Reworking a minibinder for a DUF4242 protein

A lone leucine stands out among serines and aspartates in an acidic loop of the target, a DUF4242 domain-containing protein from the Terrabacteria group. The binder is a helical protein of 85 residues. Nothing here has been tested at the bench: every structure and every effect on binding is computed.

Target sequence: MARYLVIHTPIELEDTSVQVPARMAELARFAGAEDANPRWLKTWSPDLSDDRIFSLWDAERGAEIERVLLRFDFSTHMRMEALRVWEWGPEEVLASDTNVSVTSTE

Starting binder: SLKEKLIEVVEEAYEIMFGKPISKENYEEVKRIVEQLNDEEVRQMKTAVKKSVAFGGLGHPFVELADDPEFREKLKRVLDILENQ

Structure prediction before any mutation:
């Protein structure tokens, strides 16, 4: 099981073909469950000058994410690139200065 | 033109969402709004409309991404036509 950042970029299809909407509610129920594999965790949308979206997943491989997005009609709207990522931030940086650095009680 | 393409995108989006052509009343409202937009606002509205339709009418969060209050209101009105009016 690995963490993936997925970059979604629109496909230029609106000028040439009829599209069905992505089945977002079904996708959310299927992939959003705590025991889902792959599991959709979160999505970010940048401001309207950027037509991409970014999502965070737990999955064994990027291909499993792609299959779920295809199953729920998301892939016809946006292509994806899955990047294996390691999350880190201030807590991890500060932990390197001490043996245990947990400040969440503040 | 960019405006004509945006109106076409909204018309196609409406047909996808409701299974029928946009009404004359809604078409004229969309046209009136689009005619007031500058080129950047046209591009931004096109992005929001495409995403809203692609995601089954989940466009209301995209209204909050518009910084300009006048553009935000125009965007909200177009998305309302497409999502639930």
């Amino acid at each position: 099981m690995a963490r993936y950042l997925v970059i979604h970029t629109p496909i230029e299809l609106e000028d040439t073909s009829v599209q069905v909407p992505a089945r977002m509610a079904e996708l959310a129920r299927f992939a959003g469950a705590e025991d889902a594999n792959p599991r959709w965790l979160k999505t970010w949308s940048p401001d309207l000058s950027d037509d991409r979206i970014f999502s965070l997943w737990d999955a064994e491989r990027g291909a499993e994410i792609e299959r779920v997005l295809l199953r729920f009609d998301f892939s016809t709207h946006m292509r994806m690139e899955a990047l294996r990522v390691w999350e880190w931030g201030p807590e991890e940086v500060l932990a390197s200065d001490t043996n245990v650095s947990v400040t969440s009680t503040e | 033109s960019l405006k004509e393409k945006l109106i076409e995108v909204v018309e196609e989006a409406y047909e996808i969402m409701f299974g029928k052509p946009i009404s004359k009343e809604n078409y004229e409202e969309v046209k009136r709004i689009v005619e007031q937009l500058n080129d950047e606002e046209v591009r931004q509205m096109k992005t929001a409309v495409k995403k809203s339709v692609a995601f089954g009418g989940l466009g209301h969060p995209f209204v909050e991404l518009a910084d300009d209050p006048e553009f935000r209101e125009k965007l909200k009105r177009v998305l309302d036509i497409l999502e639930n009016q």

That leucine is target L48, in the loop from S45 to R52, which faces the binder's third and fourth helices. Another target loop, E14 to A22, meets the first and third helices, while binder F55 rests against target M24, I53 and F74. All replacements are in the binder, and each mutant is compared with the parent sequence, meaning the best design so far.

Before F62V with L65N goes on the order sheet, does the pair hurt binding? Prediction: no, it helps. Both positions lie in helix 4. L65 simply packs against target D47 and L48, whereas N65 keeps those contacts and hydrogen-bonds to the backbone of target S45 and P46. Residue 62 only grazes the target before and after. An amide suits exposed loop backbone and may explain the gain, though the replacements are not separated. Both enter the parent sequence.

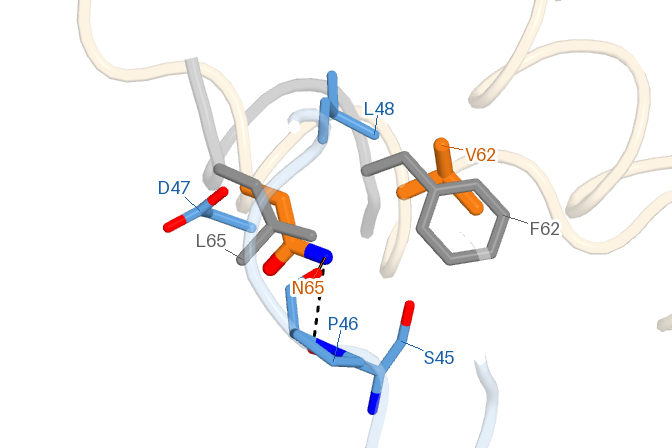
L65N and F62V beside target S45, P46, D47 and L48, with old side chains gray, new ones orange and target residues blue. Throughout, dashed lines are the polar contacts of just the one model drawn; some don't hold up in repeat predictions, and the text doesn't count them.

Is M17L a gain or a loss for binding? Prediction: seemingly a loss. Either side chain packs from helix 1 against target P21, but elsewhere binder T47 leaves target L48 and binder K51 loses its hydrogen bond to target S45. Branched leucine may fit less easily than flexible methionine, shifting the binder. M17 stays.

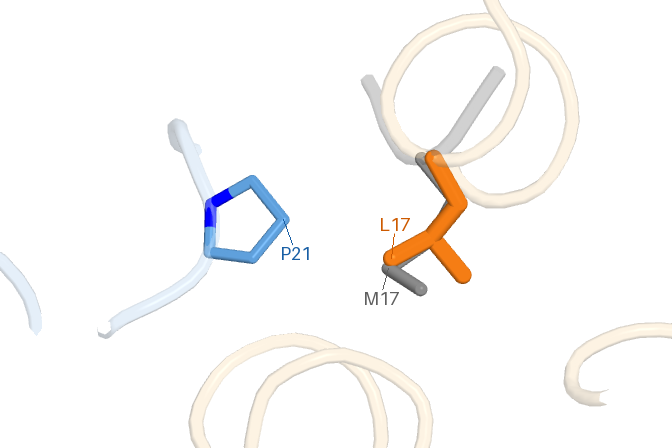
M17L next to target P21.

Is binding lost with T47S and L75F? Prediction: yes, it declines. In helix 3, T47 packs against target L48 and D51; serine, a methyl group smaller, gives up that packing and hydrogen-bonds to D51. In helix 5, L75 brushes target L48, while phenylalanine finds no lasting contact. Reduced cover for the target's leucine is a plausible cost, and neither replacement is kept.

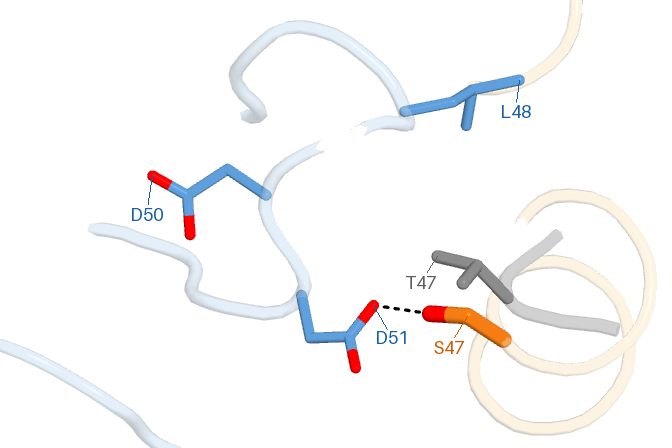
T47S near target L48, D50 and D51.

Is the mutant with Q44G and K51S worse at binding than the parent sequence? Prediction: yes, far worse, and the model cannot place the binder with confidence. In the parent's helix 3, Q44 packs against target L48, while K51 lies along target D51 and hydrogen-bonds to target S45 and the backbone of D50 and R52. Such short substitutes presumably cannot reach these partners. Both are dropped.

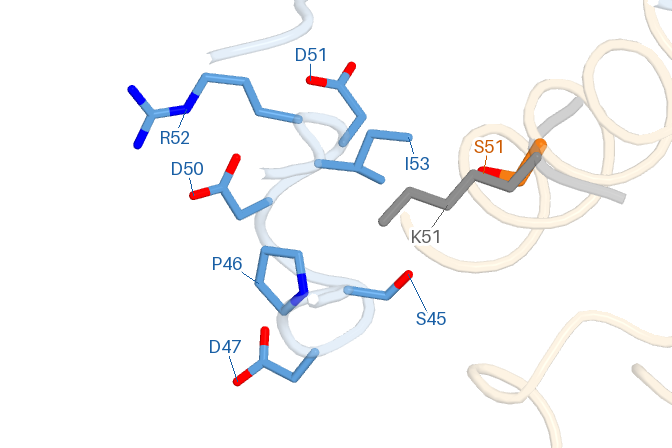
K51S and the target stretch from S45 to I53.

Is K51G on its own bad news for binding? Prediction: yes, very bad news, again with no dependable bound arrangement. Removing this lysine is thus enough to undo the modelled complex. Its long chain and positive tip seem well matched to backbone oxygens in an acidic loop, and neither glycine nor serine offers that reach or charge. K51 remains.

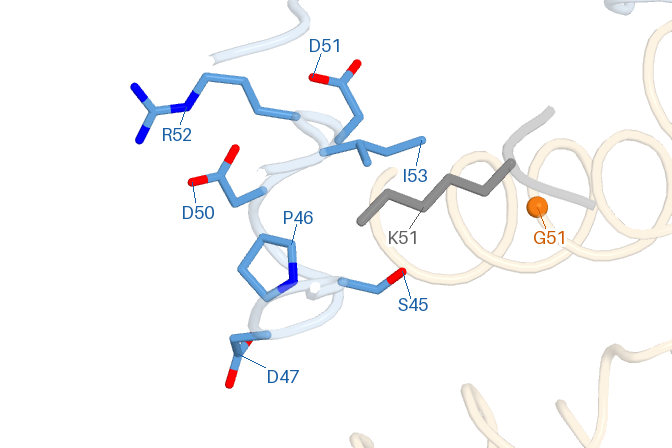
K51G with target S45, D50, D51 and R52.

Would Q44K be a gain or a loss for binding? Prediction: a gain. Glutamine packs against target L48; lysine does the same, extends to target S49 and forms a salt bridge with target D47. Pairing opposite charges while still covering the leucine probably outweighs the contacts lost elsewhere and the new proximity of binder D67 to target D47. K44 joins the parent sequence.

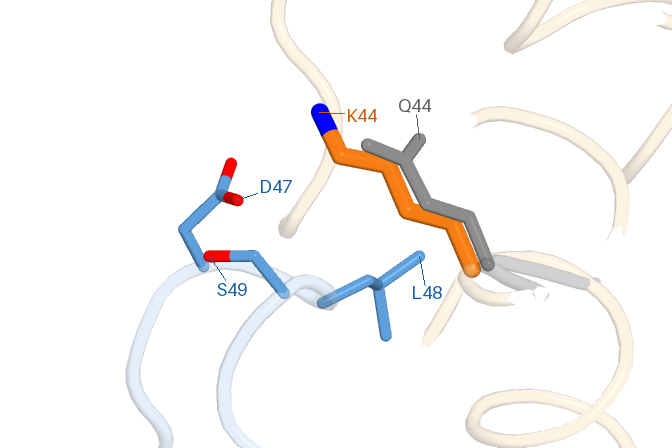
Q44K beside target D47, L48 and S49.

Would ordering V53Y together with A54G mean weaker binding? Prediction: yes, binding suffers. In helix 3, V53 packs against target V18 and P21. Tyrosine keeps P21 and hydrogen-bonds to the backbone of target Q19, but loses V18, and binder I16 parts from P21. Glycine retains alanine's backbone hydrogen bond to target A22 without its packing on target H77. Either loss of close fit could be responsible, and the pair is discarded.

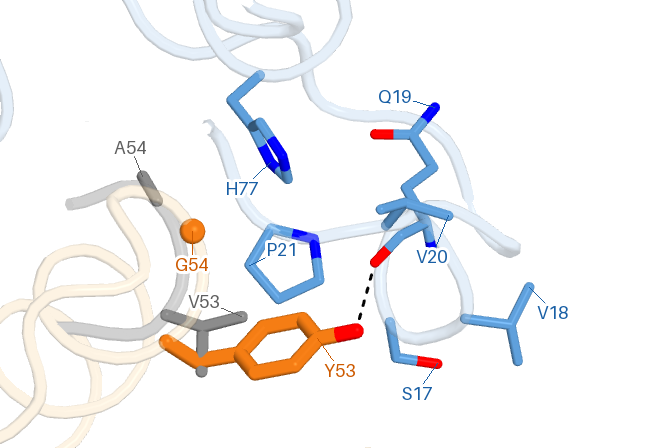
V53Y and A54G near target V18, Q19, P21 and H77.

Does the mutant with A54E and F71W come out ahead or behind? Prediction: seemingly behind in binding. Glutamate keeps alanine's contacts and adds packing and a hydrogen bond at target Q19, while residue 71, in helix 5, only skims target L48 in either form. However, binder K51 loses its bond to the backbone of target D50, and binder N65 slips off target L48. Gains at one loop may come at the other's expense. Neither replacement is retained.

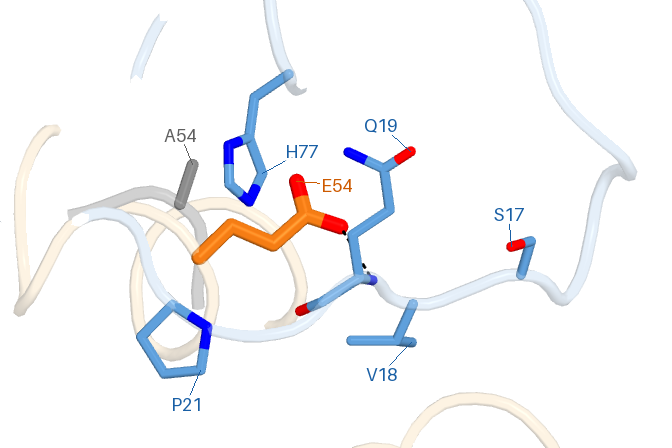
A54E near target Q19, P21 and H77.

Does V53R cost any binding? Prediction: yes, binding declines. Arginine abandons valine's partners, target V18 and P21, to pack against target L13 and H77 and hydrogen-bond to the histidine. Other hydrogen bonds appear too, but binder K44 loses its salt bridge and, as with tyrosine, binder I16 leaves target P21. A compact nonpolar side chain appears to suit this spot better, and V53 stays.

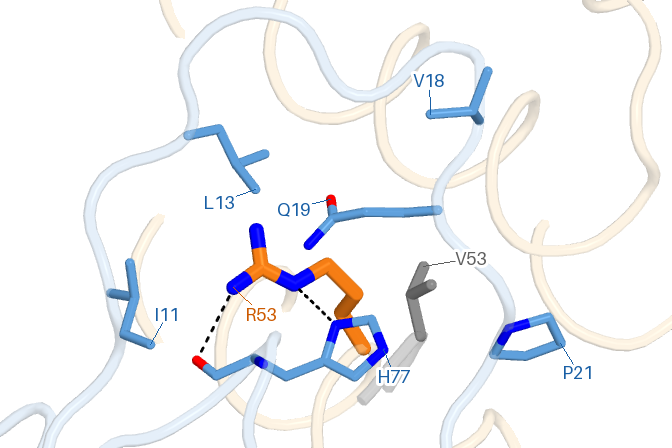
V53R among target L13, V18, P21 and H77.

Does N65P bind less well than the parent sequence? Prediction: yes, less well. In the parent, N65 hydrogen-bonds to the backbone of target P46 and packs against target L48; proline holds no stable contact. It has no hydrogen bond to donate and may also distort helix 4. New packing of binder E64 on target P46 apparently does not compensate, so N65 is kept.

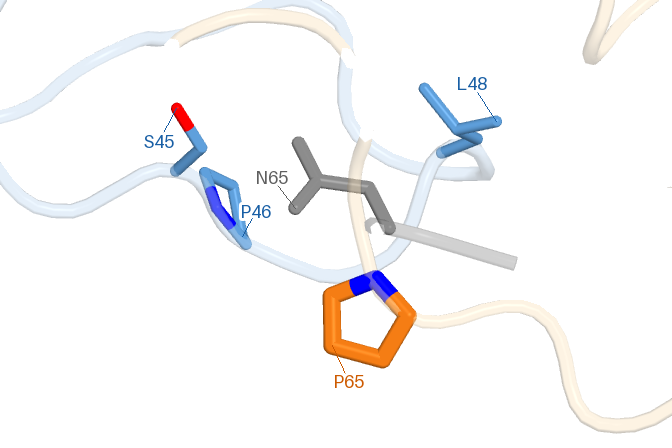
N65P beside target S45, P46 and L48.

Is N65H combined with L75F good or bad news for binding? Prediction: very bad news. Neither new side chain stays in touch with the target, although binder V62 and F71 now pack against target L48. Histidine can donate a hydrogen bond, but its ring may not fit where the small amide does. L75F could share the blame, and both are set aside.

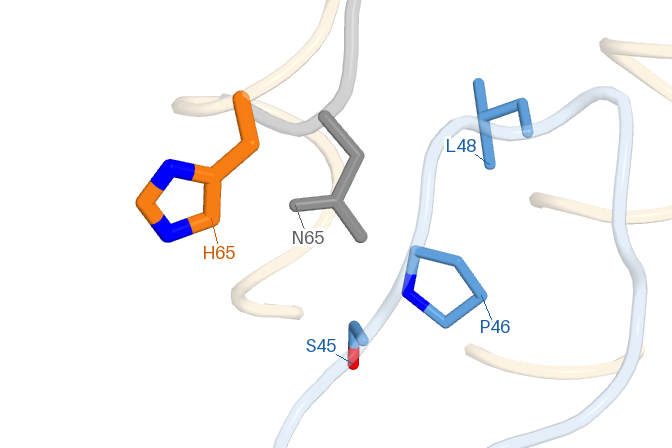
N65H facing target S45, P46 and L48.

Would E12D with K44W raise or lower binding? Prediction: lower it. Residue 12, in helix 1, packs against target V18 at either length. Tryptophan at 44 still covers target L48 but lacks lysine's salt bridge to target D47 and its contact with S49. The missing charge is the likelier cause, in keeping with Q44K, though E12D is not tested alone. The parent sequence is unchanged.

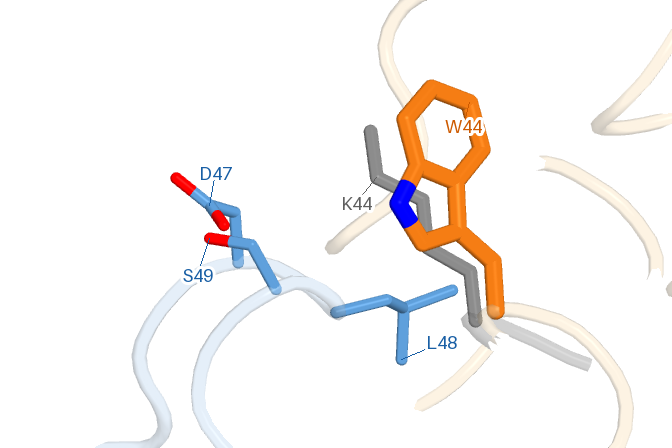
K44W next to target D47, L48 and S49.

Before E8T with V62F is ordered, is there harm to binding to worry about? Prediction: no, the pair helps greatly. Threonine in helix 1 packs against target T16, as glutamate does. Where V62 just grazes target L48, the restored phenylalanine packs against target S45, and binder N65 gains a hydrogen bond to S45 and packing on S45 and P46. The ring may help seat the asparagine, and shedding a negative charge near an acidic target could also contribute. The credit cannot be divided, and both enter the parent sequence.

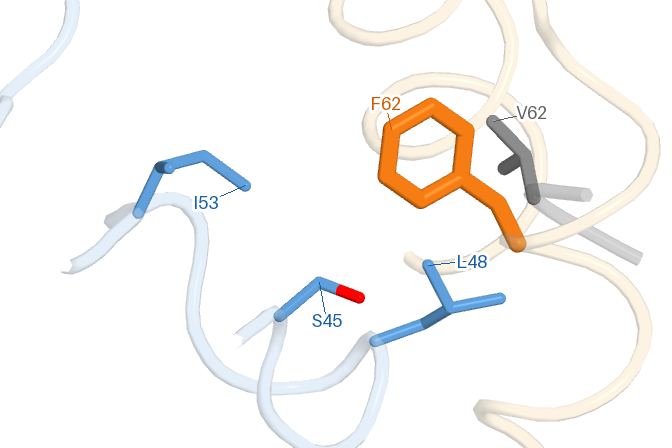
V62F near target S45, L48 and I53.

Should A13L count as a gain or a loss for binding? Prediction: seemingly a loss. Leucine in helix 1 packs against target V18, which alanine scarcely reaches. Yet binder V53 loses that same valine, and binder K50 loses its hydrogen bond to the backbone of target D15. The extra bulk may push the loop away from helix 3. A13 stays.

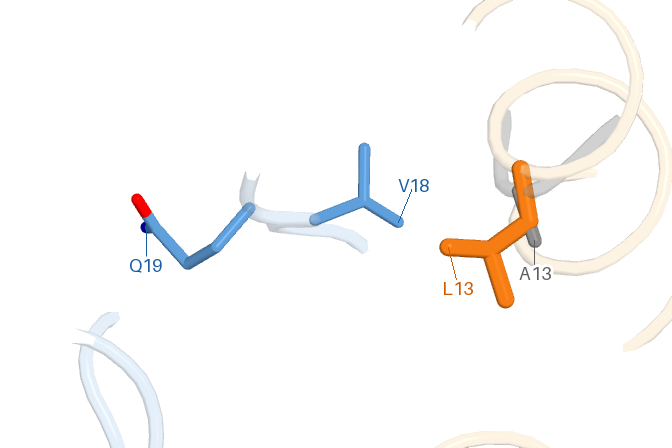
A13L beside target V18 and Q19.

Is binding lost with G56L and F62L? Prediction: yes, it falls sharply. G56, in the loop after helix 3, lies lightly against target P21, A22 and M24, and leucine there packs against P21. At 62, leucine only brushes target S45, where phenylalanine packs. Binder K46 also loses its salt bridge to target D15. Crowding at 56, loss of the ring, or both could be at work, and neither replacement is kept.

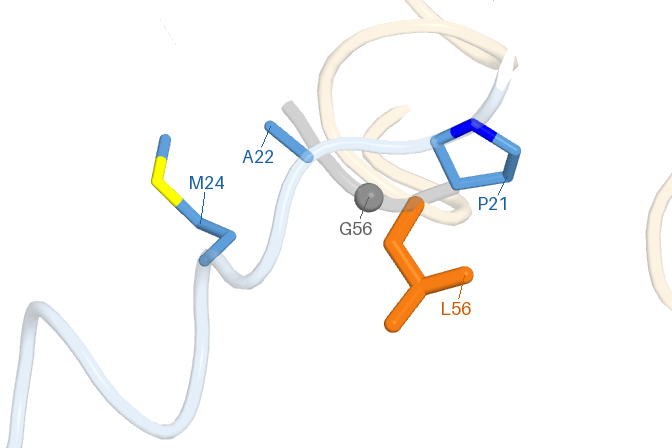
G56L near target P21, A22 and M24.

Is the mutant with F55L and N65L a weaker binder than the parent sequence? Prediction: yes, much weaker. Leucine at 55, in helix 3, keeps target M24 but misses target I53 and F74. Leucine at 65 packs against target D47 and L48 without asparagine's hydrogen bonds, and binder K44 loses its salt bridge. Both nonpolar and polar anchoring appear to suffer, and the pair is dropped.

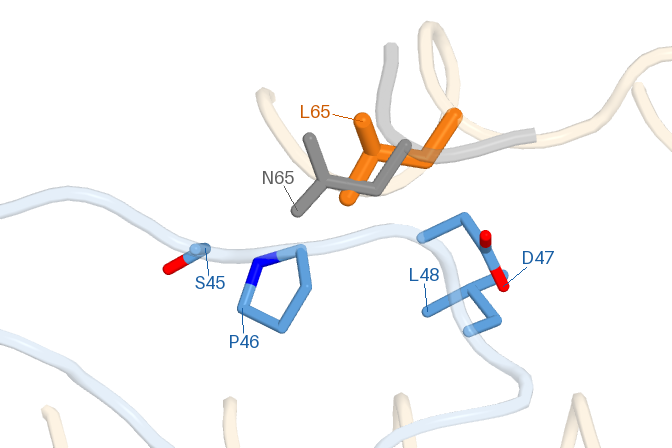
N65L beside target S45, P46, D47 and L48.

Is F55L by itself bad news for binding? Prediction: yes, very bad news. Again only target M24 remains of the phenylalanine's partners, and binder K50 and V53 lose contacts with target S17 and P21, respectively. Leucine is greasy enough for this patch but seems too small to span it. This replacement suffices for a large drop even with N65 present, so F55 stays.

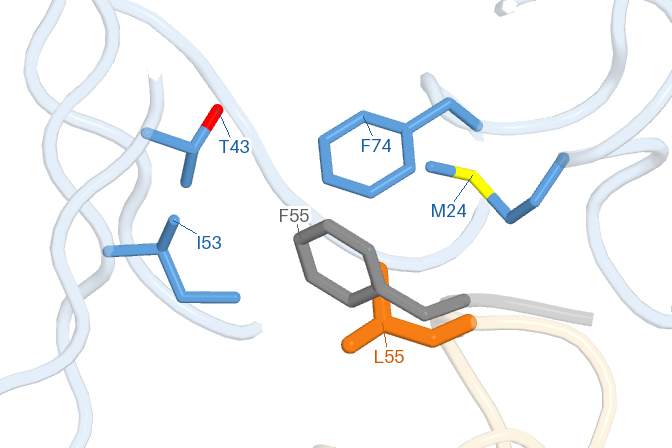
F55L among target M24, T43, I53 and F74.

Would V53I with G56K be a gain or a loss for binding? Prediction: a loss. Isoleucine keeps valine's packing on target V18 and P21, and lysine adds packing on P21. Across the interface, binder N65 loses a hydrogen bond to target S45 and its packing on target P46. As with G56L, a side chain in place of glycine may shift the binder, but the local contacts give no clear explanation. Neither replacement is retained.

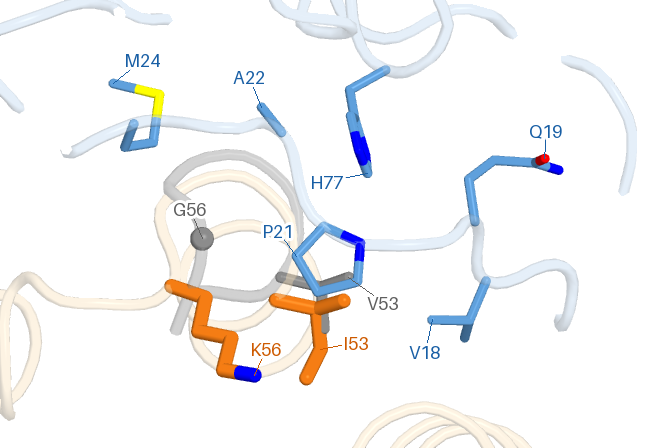
V53I and G56K near target V18, P21, A22 and M24.

The best design overall is the one reached with E8T and V62F. It differs from the start by E8T, Q44K and L65N, with position 62 back at phenylalanine. Its predicted binding is far better than the starting binder's, and its interface is modelled with confidence.

Final binder: SLKEKLITVVEEAYEIMFGKPISKENYEEVKRIVEQLNDEEVRKMKTAVKKSVAFGGLGHPFVENADDPEFREKLKRVLDILENQ

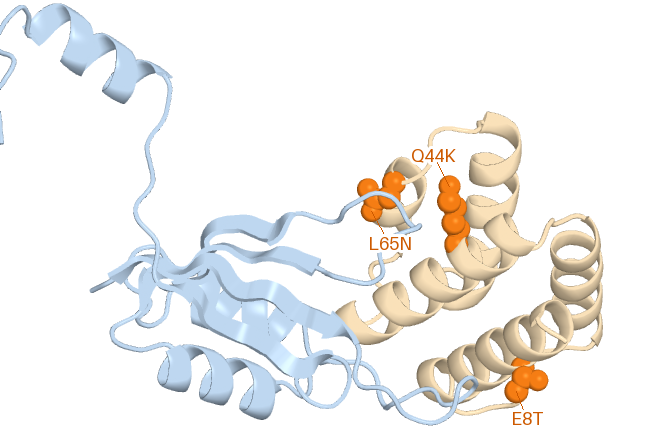
The whole final complex, with the target pale blue, the binder pale orange and side chains that differ from the start as orange spheres.

For this target, the predictions favor a binder that meets the acidic loop with positive charge and hydrogen bonds while covering target L48. That means lysine at 51 for the backbone of target D50 and R52, lysine at 44 for target D47, and asparagine at 65 for the backbone around target S45. They also favor an aromatic ring at 55, broad enough to span target M24, I53 and F74. Phenylalanine at 62 and threonine at 8 are supported as a pair.

Near target V18 and P21, the predictions favor keeping binder M17 and the small residues A13, V53, A54 and G56, although the evidence at 54 and 56 comes only from paired replacements. They argue against shrinking 51 or 55, removing the charge at 44, putting a ring or leucine at 65, and adding bulk that wins a local contact while loosening others.